# Minibinder substitutions against a 4'-phosphopantetheinyl transferase domain-containing protein

The target was a 4'-phosphopantetheinyl transferase domain-containing protein from Chryseobacterium.

Target sequence: MEVWAGYSFLHQTDEQQLEKQFARLPAHITEPVYRYKIPVDRTGRMISRMLLETLIKKYFPYQGFSWDDYRKEASSKPYFEGSDIRFSSAHHEEMSIVCITAGKTCGIDSEVLKPIDPYLYSDFLHAEEKGFITGRKDPVQSFYDIWTRKEAVLKASGLGIRCELNSIDAHADTVTVNNHSYYTKPVFLPGKMVTHIAAPEIIDQLYLEEIRF

Starting binder: HEIDEYFDRPISDDEAELRAFFAEILAEYVYRKLFLGDADEAESRRKAREIARDIMSKASLVLVRLLARQYRAGSADFIEYTLYRLLDGYLD

Here is the predicted structure of the unmutated complex.
């Protein structure tokens, strides 16, 4: 299947121009984002909404795009009602990224690579994952590869906070959750971060671009 | 960590009591993330508690028991990460 992804770095974003563009969106999109008191949370989400609009208008111009179809229920994955477009987003202190697909679910996760001790997270890891990390030359890199695969698959599955993280084995790029197979692909971005996408079919083509606001 | 002030409090093994306890802690993180500095603090904290209770009602029992184990171990960073992950999944 094909996946389109767009990303923006927070430090390269003109916040005044971003806010001007974002403020044009309908109130039901803007007001929930304005409530975030932490700047990274707010700016990261402003960027993700603008990325989503930009990607849809660029790659699906013949599908009637409207924010009036945007739905977000508590603890559930957001979607466009009546649309074949599927999407997932991630952000952190350095970057926002959005992926979109047609007809099939997707998930994306991105984490800043930090010098952590993977043992401190062992309760969240499957036994196979713990064995894999311990055997690696770079256990921290392996941890973040596994972690971002797990989170991307959970987002694609829509299970969210209901799923026990240690029940998912993401030591390889094919991951099974509740007898459903998900295929993961690394996204190589500038900077010290780890990013993976997940989908229910093999990802044959990833169209990755930087977008600046 | 905001949770550091809680570690002297005992917790039970009862599921409903565990969910309520971690909802109390999570409500502080919800308040900071969504309501800090709003004019009506009492109303804002009430709304934060409602959100936190709803999140903890949806969390799996395995996850709730993991939080309890980490709490008894004094693992503030783990609990904080887990609570933020739950909140982000709920909101976004």
């Amino acid at each position: 299947m094909e996946v389109w992804a767009g990303y923006s770095f927070l430090h390269q974003t003109d916040e005044q121009q971003l806010e001007k563009q974002f403020a044009r969106l309908p109130a039901h999109i803007t007001e929930p984002v304005y409530r975030y008191k932490i700047p990274v949370d707010r700016t990261g989400r402003m960027i993700s909404r603008m990325l989503l609009e930009t990607l849809i208008k660029k790659y699906f111009p013949y599908q009637g795009f409207s924010w009036d179809d945007y739905r977000k229920e508590a603890s559930s994955k957001p979607y466009f009602e009546g649309s074949d477009i599927r999407f997932s987003s991630a952000h952190h202190e350095e970057m926002s990224i959005v992926c979109i697909t047609a007809g099939k679910t997707c998930g994306i996760d991105s984490e800043v690579l930090k010098p952590i001790d993977p043992y401190l997270y062992s309760d969240f890891l499957h036994a196979e994952e713990k064995g894999f990390i311990t055997g690696r030359k770079d256990p921290v890199q392996s941890f973040y590869d596994i972690w971002t695969r797990k989170e991307a698959v959970l987002k694609a599955s829509g299970l969210g906070i209901r799923c026990e993280l240690n029940s998912i084995d993401a030591h390889a790029d094919t991951v099974t959750v509740n007898n459903h197979s998900y295929y993961t692909k690394p996204v190589f971005l500038p900077g010290k971060m780890v990013t993976h996408i997940a989908a229910p079919e093999i990802i044959d083509q990833l169209y990755l671009e930087e977008i600046r606001f | 960590h905001e949770i550091d002030e809680y570690f002297d409090r005992p917790i039970s093994d009862d599921e409903a009591e565990l969910r309520a306890f971690f909802a109390e802690i999570l409500a502080e993180y919800v308040y900071r993330k969504l309501f800090l500095g709003d004019a009506d603090e009492a109303e804002s904290r009430r709304k934060a508690r409602e959100i936190a209770r709803d999140i903890m009602s949806k969390a799996s029992l395995v996850l709730v028991r993991l939080l309890a184990r980490q709490y008894r171990a004094g693992s503030a960073d783990f609990i904080e990460y887990t609570l933020y992950r739950l909140l982000d999944g709920y909101l976004d």

Nothing was measured at the bench: every structure and outcome below is a computed prediction.

## D92Y

Binder D92, the C-terminal residue, lay against target R45 and formed salt bridges with R45 and R49. The prediction for D92Y was that binding went down. The tyrosine rested on target R49 and S89 and hydrogen-bonded to S89, which probably did not repay the loss of two charge pairs. The starting design remained the baseline.

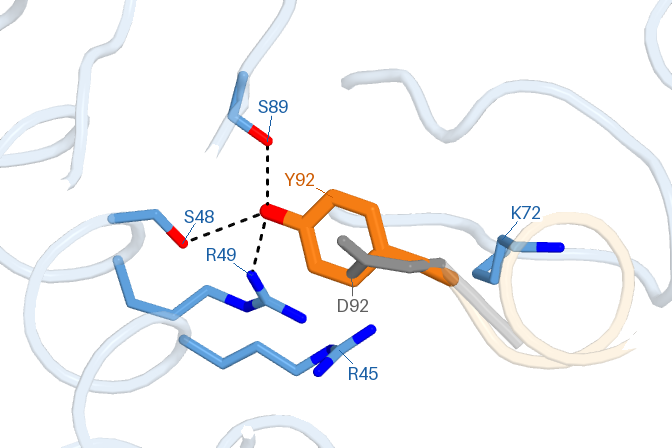
D92Y, with the old side chain in gray, the new one in orange, and target R45, S48, R49, K72 and S89 in blue. Dashes in these pictures mark polar contacts in a single prediction; the text counts only contacts that most of the models share.

## R32Q

Binder R32, in helix 2, only grazed target K37. The R32Q mutant was predicted to bind about as strongly as the baseline. Glutamine stayed just as peripheral, suggesting that this side chain contributed little. The substitution was not kept.

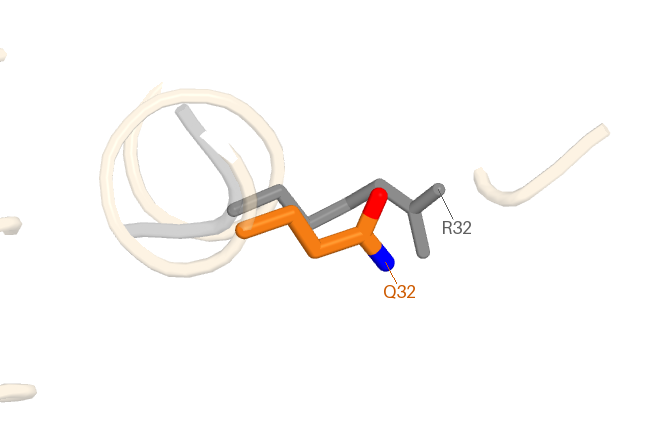
R32Q, with no target residue near enough to be drawn.

## K33H/D38S

Binder K33, in helix 2, touched target Y36, paired with D41 and shared a backbone hydrogen bond with K37. Binder D38, in a loop, formed a salt bridge with target K37. With K33H/D38S, the binder was expected to bind less tightly. H33 retained the backbone bond and leaned on target I38, while S38 found no lasting contact. The lost salt bridges were a plausible cause, though this mutant could not separate them. Neither substitution was kept.

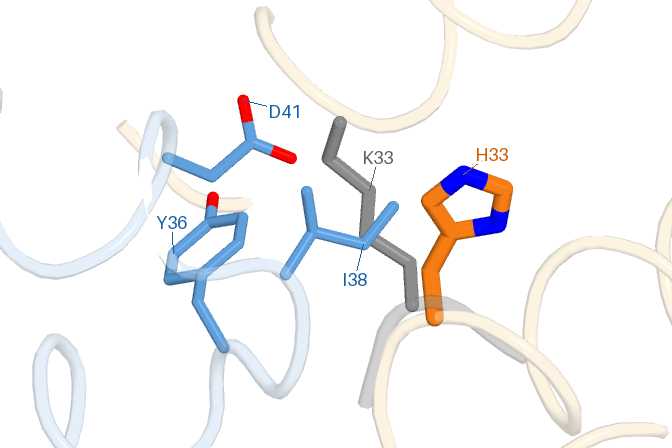
K33H beside target Y36, I38 and D41.

## D38Y

This mutant changed only binder D38, the charge partner of target K37. The computed call for D38Y was weaker binding. Tyrosine lay against K37 but could not balance its charge. Both mutants lacking D38 had fallen back, which pointed to a useful role for the carboxylate. The baseline stood.

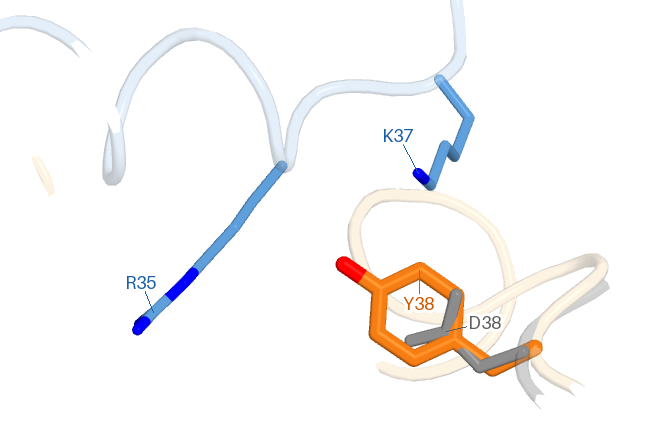
D38Y near target R35 and K37.

## S60E/D92Y

Binder loop residue S60 hydrogen-bonded to target E164, and binder D92 paired with target R45 and R49. The S60E/D92Y mutant was predicted to bind far less strongly and was set aside. The binder could not be placed reliably, leaving no contacts to read. Since D92Y alone had cost less, S60E probably added to the damage, perhaps by bringing a negative charge next to target E164.

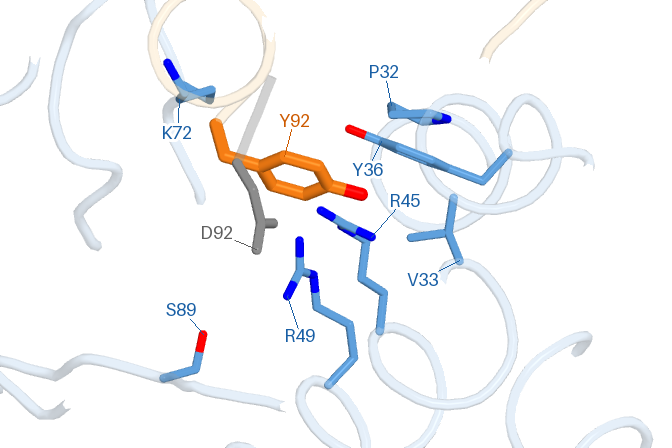
D92Y in the double mutant, with target residues including R45, R49 and S89.

## R85I

Binder R85, in helix 5, lay against target E151 and L165 and formed a salt bridge with E151. With R85I, the binder was expected to bind much less tightly. No trustworthy arrangement of the complex emerged. Short, branched isoleucine may have lacked both the reach to fill this site and a donor for E151. The baseline kept arginine.

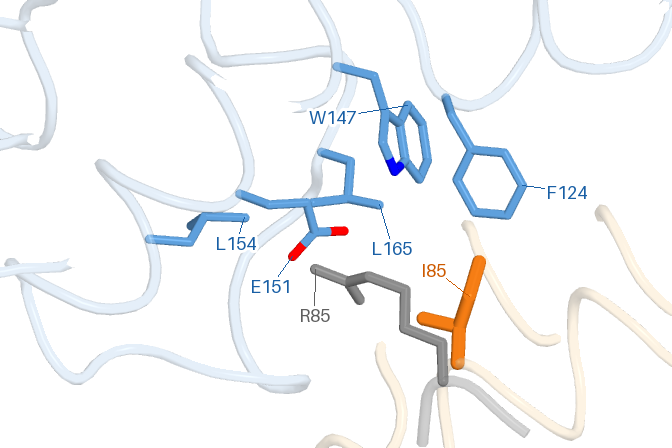
R85I among target F124, W147, E151, L154 and L165.

## L34I

Binder L34, in helix 2, rested on target Y36. For L34I, predicted binding was essentially flat. Isoleucine met the same ring, so one aliphatic side chain apparently stood in for another of equal size. The baseline did not change.

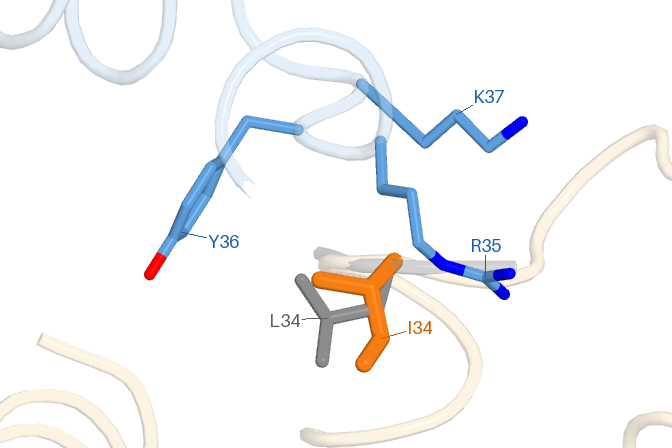
L34I beside target R35, Y36 and K37.

## K33D

This substitution reversed the charge of binder K33, which touched target Y36, bonded to the K37 backbone and paired with D41. The K33D mutant was modelled as binding about as strongly and was not adopted. Aspartate kept the backbone bond and touched target I38, although it sat near the like-charged D41. Binder F35 also gained contact with target R35. Either the new packing compensated or the salt bridge mattered little, making D38S the likelier liability in K33H/D38S.

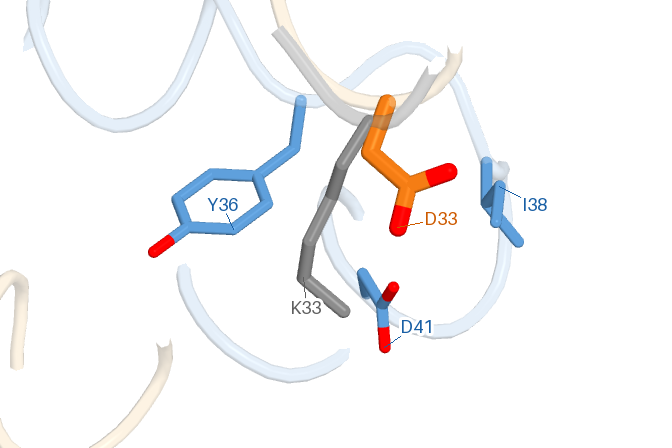
K33D with target Y36, I38 and D41.

## L34R/L66F

Binder L34 touched target Y36, while binder L66, in helix 4, touched target D123 and F124. With L34R/L66F, the binder was expected to bind about as tightly. R34 hydrogen-bonded to the backbone of target P32 and lay against Y36 and the like-charged R35; F66 kept the leucine's partners.

Elsewhere, binder K58 reached target I161 and R162, and binder V62 reached target F124. Binder F78, Y81 and D92 lost contacts with target F124, W147 and R49, respectively. Gains and losses may have cancelled, and the pair was not retained.

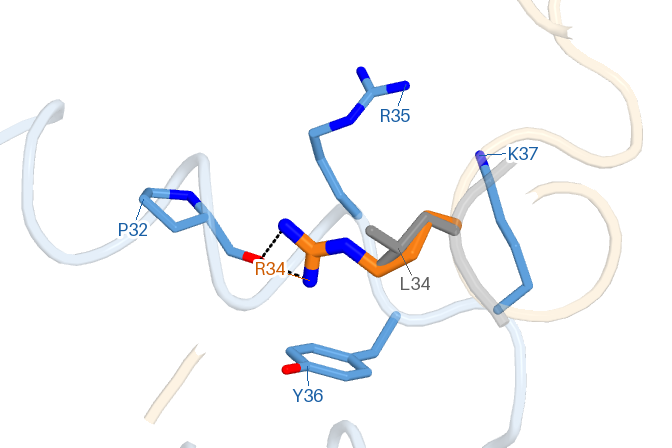
L34R near target P32, R35, Y36 and K37.

## L34F

Here an aromatic ring replaced binder L34, next to target Y36. The prediction for L34F was that binding went down, so leucine stayed. Phenylalanine touched both target R35 and Y36, and the contacts did not explain the decline. A rigid ring may have fitted less comfortably than leucine, isoleucine or flexible arginine.

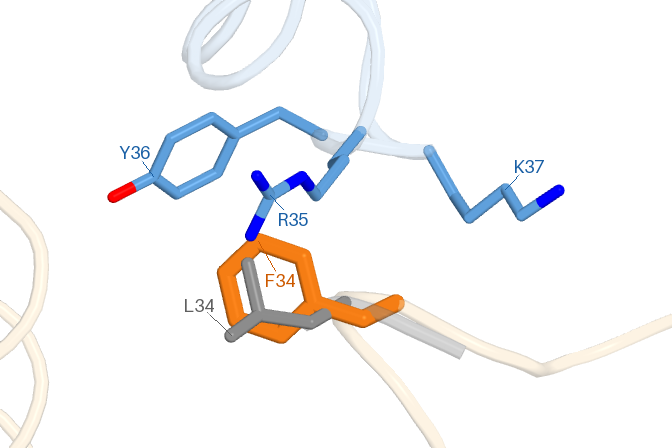
L34F with target R35, Y36 and K37.

## F78A

Binder F78, in helix 5, sat against target L120, Y121 and F124. The F78A mutant was predicted to bind far more strongly and became the baseline. Alanine retained contact with L120. Binder K33 and F35 picked up target I38 and R35, respectively, although K33 neared the like-charged target R45 and binder D92 lost its bridge to target R49. The ring had probably crowded this hydrophobic patch, and its removal may have let the binder settle better.

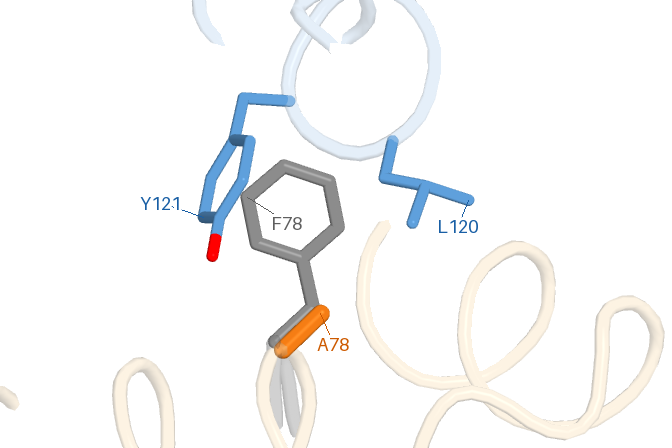
F78A beside target L120 and Y121, with the old binder laid onto the new pose.

## L66A

In the new baseline, binder L66 touched target Y121, D123 and F124. With L66A, the binder was expected to bind more tightly. Alanine still met D123 and F124, and binder Y84 reached target I38. Binder L34 and D38 lost polar links to target R35, and binder Y90 left target A74. Less bulk against the same patch may have eased the fit, although the earlier tolerance of L34R/L66F suggested that size was not the whole explanation. L66A was carried forward.

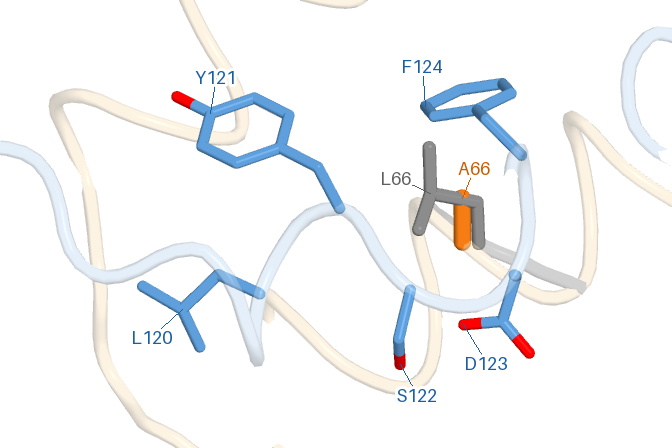
L66A facing target L120, Y121, S122, D123 and F124.

## Y84S

Binder Y84, in helix 5, now rested on target I38. The computed call for Y84S was roughly unchanged binding. Serine had no persistent partner, and binder K33 and L36 lost some packing, while binder Y90 regained target A74. The ring seemed dispensable, and the baseline remained F78A/L66A.

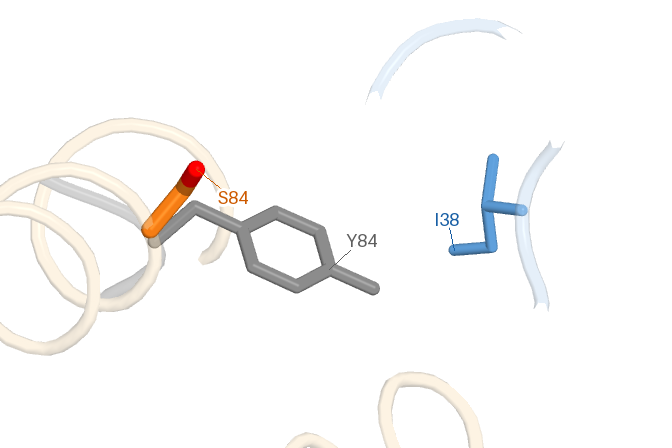
Y84S next to target I38.

## R85W

In this baseline, binder R85 formed salt bridges with target D109 and E151, close to the like-charged K155. The R85W mutant was predicted to bind about as strongly and was not kept. Tryptophan lay against target W147, E151, L154, I161 and L165 and hydrogen-bonded to E151. Broad packing and the indole donor probably made up for the salt bridges. Isoleucine, tried on the starting design, had offered neither that size nor a donor.

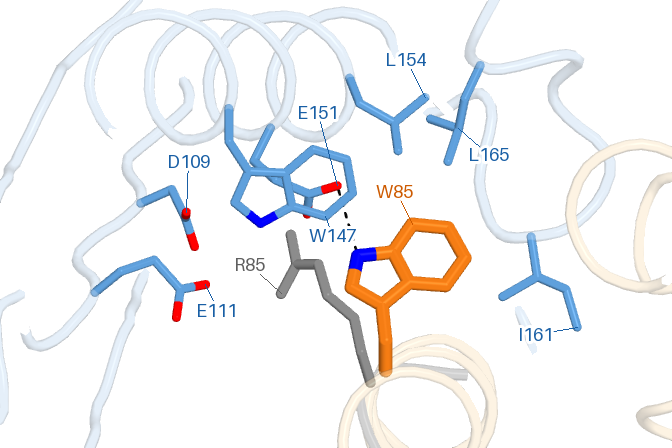
R85W among target D109, E111, W147, E151, L154, I161 and L165.

## L63Y/Y84S

Binder L63, in helix 4, touched target F124, and binder Y84 touched target I38. With L63Y/Y84S, the binder was expected to bind more tightly. Y63 spanned target F124 and I161, whereas S84 made no stable contact. Binder L34 and D38 recovered their links to target R35, while binder K33 left target Y36. Because Y84S alone had been neutral, the gain probably came from the wider hydrophobic coverage of L63Y, although cooperation between the two remained possible. Both were kept.

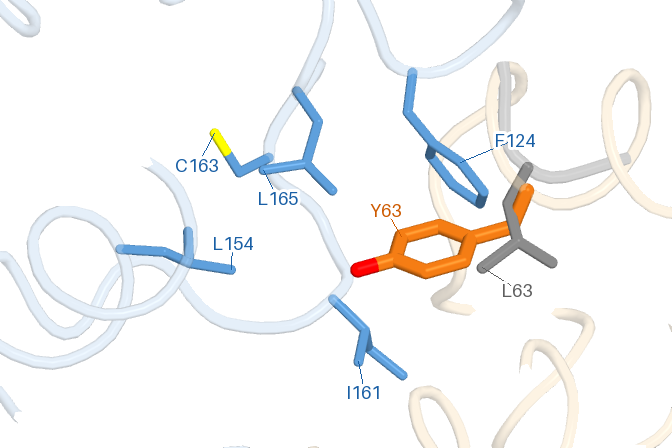
L63Y with target F124, L154, I161, C163 and L165.

## L63Y/L66A/F78A/Y84S

The best design overall combined these four substitutions. It had a confidently modelled interface and was predicted to bind far better than the start.

Final binder: HEIDEYFDRPISDDEAELRAFFAEILAEYVYRKLFLGDADEAESRRKAREIARDIMSKASLVYVRALARQYRAGSADAIEYTLSRLLDGYLD

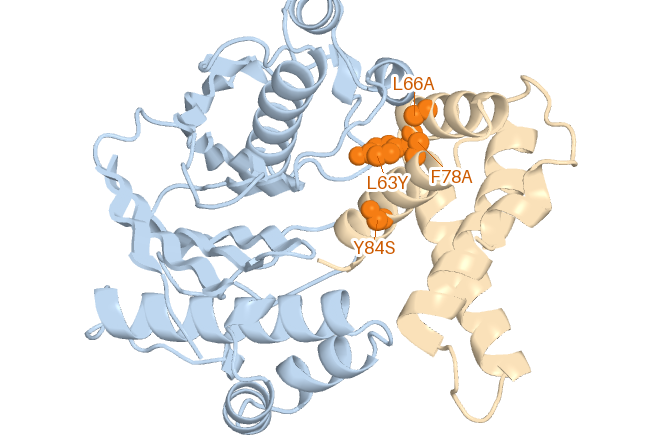
The final complex, with the target in pale blue, the binder in pale orange and the side chains that differ from the start as orange spheres.

The predictions favored small side chains at binder positions 66 and 78, facing target L120, Y121 and F124, and a tyrosine at 63 spanning target F124 and I161. Around them, binder V62, T82 and L86 supplied packing, binder Y81 hydrogen-bonded to target E111 and W147, and binder R69 paired with target D123.

They also favored acids opposite the target's basic residues: binder D38 against R35 and K37, and binder D92, alongside the untested D88, against R45. Binder position 34 suited leucine or isoleucine, and 60 appeared best left as serine. Position 85 accepted a large side chain with a hydrogen-bond donor, although R85 was not among the final contacts. Positions 32, 33 and 84 tolerated the single substitutions tried. The changes to avoid were removing the acid at 38 or 92, phenylalanine at 34, isoleucine at 85 and, probably, glutamate at 60.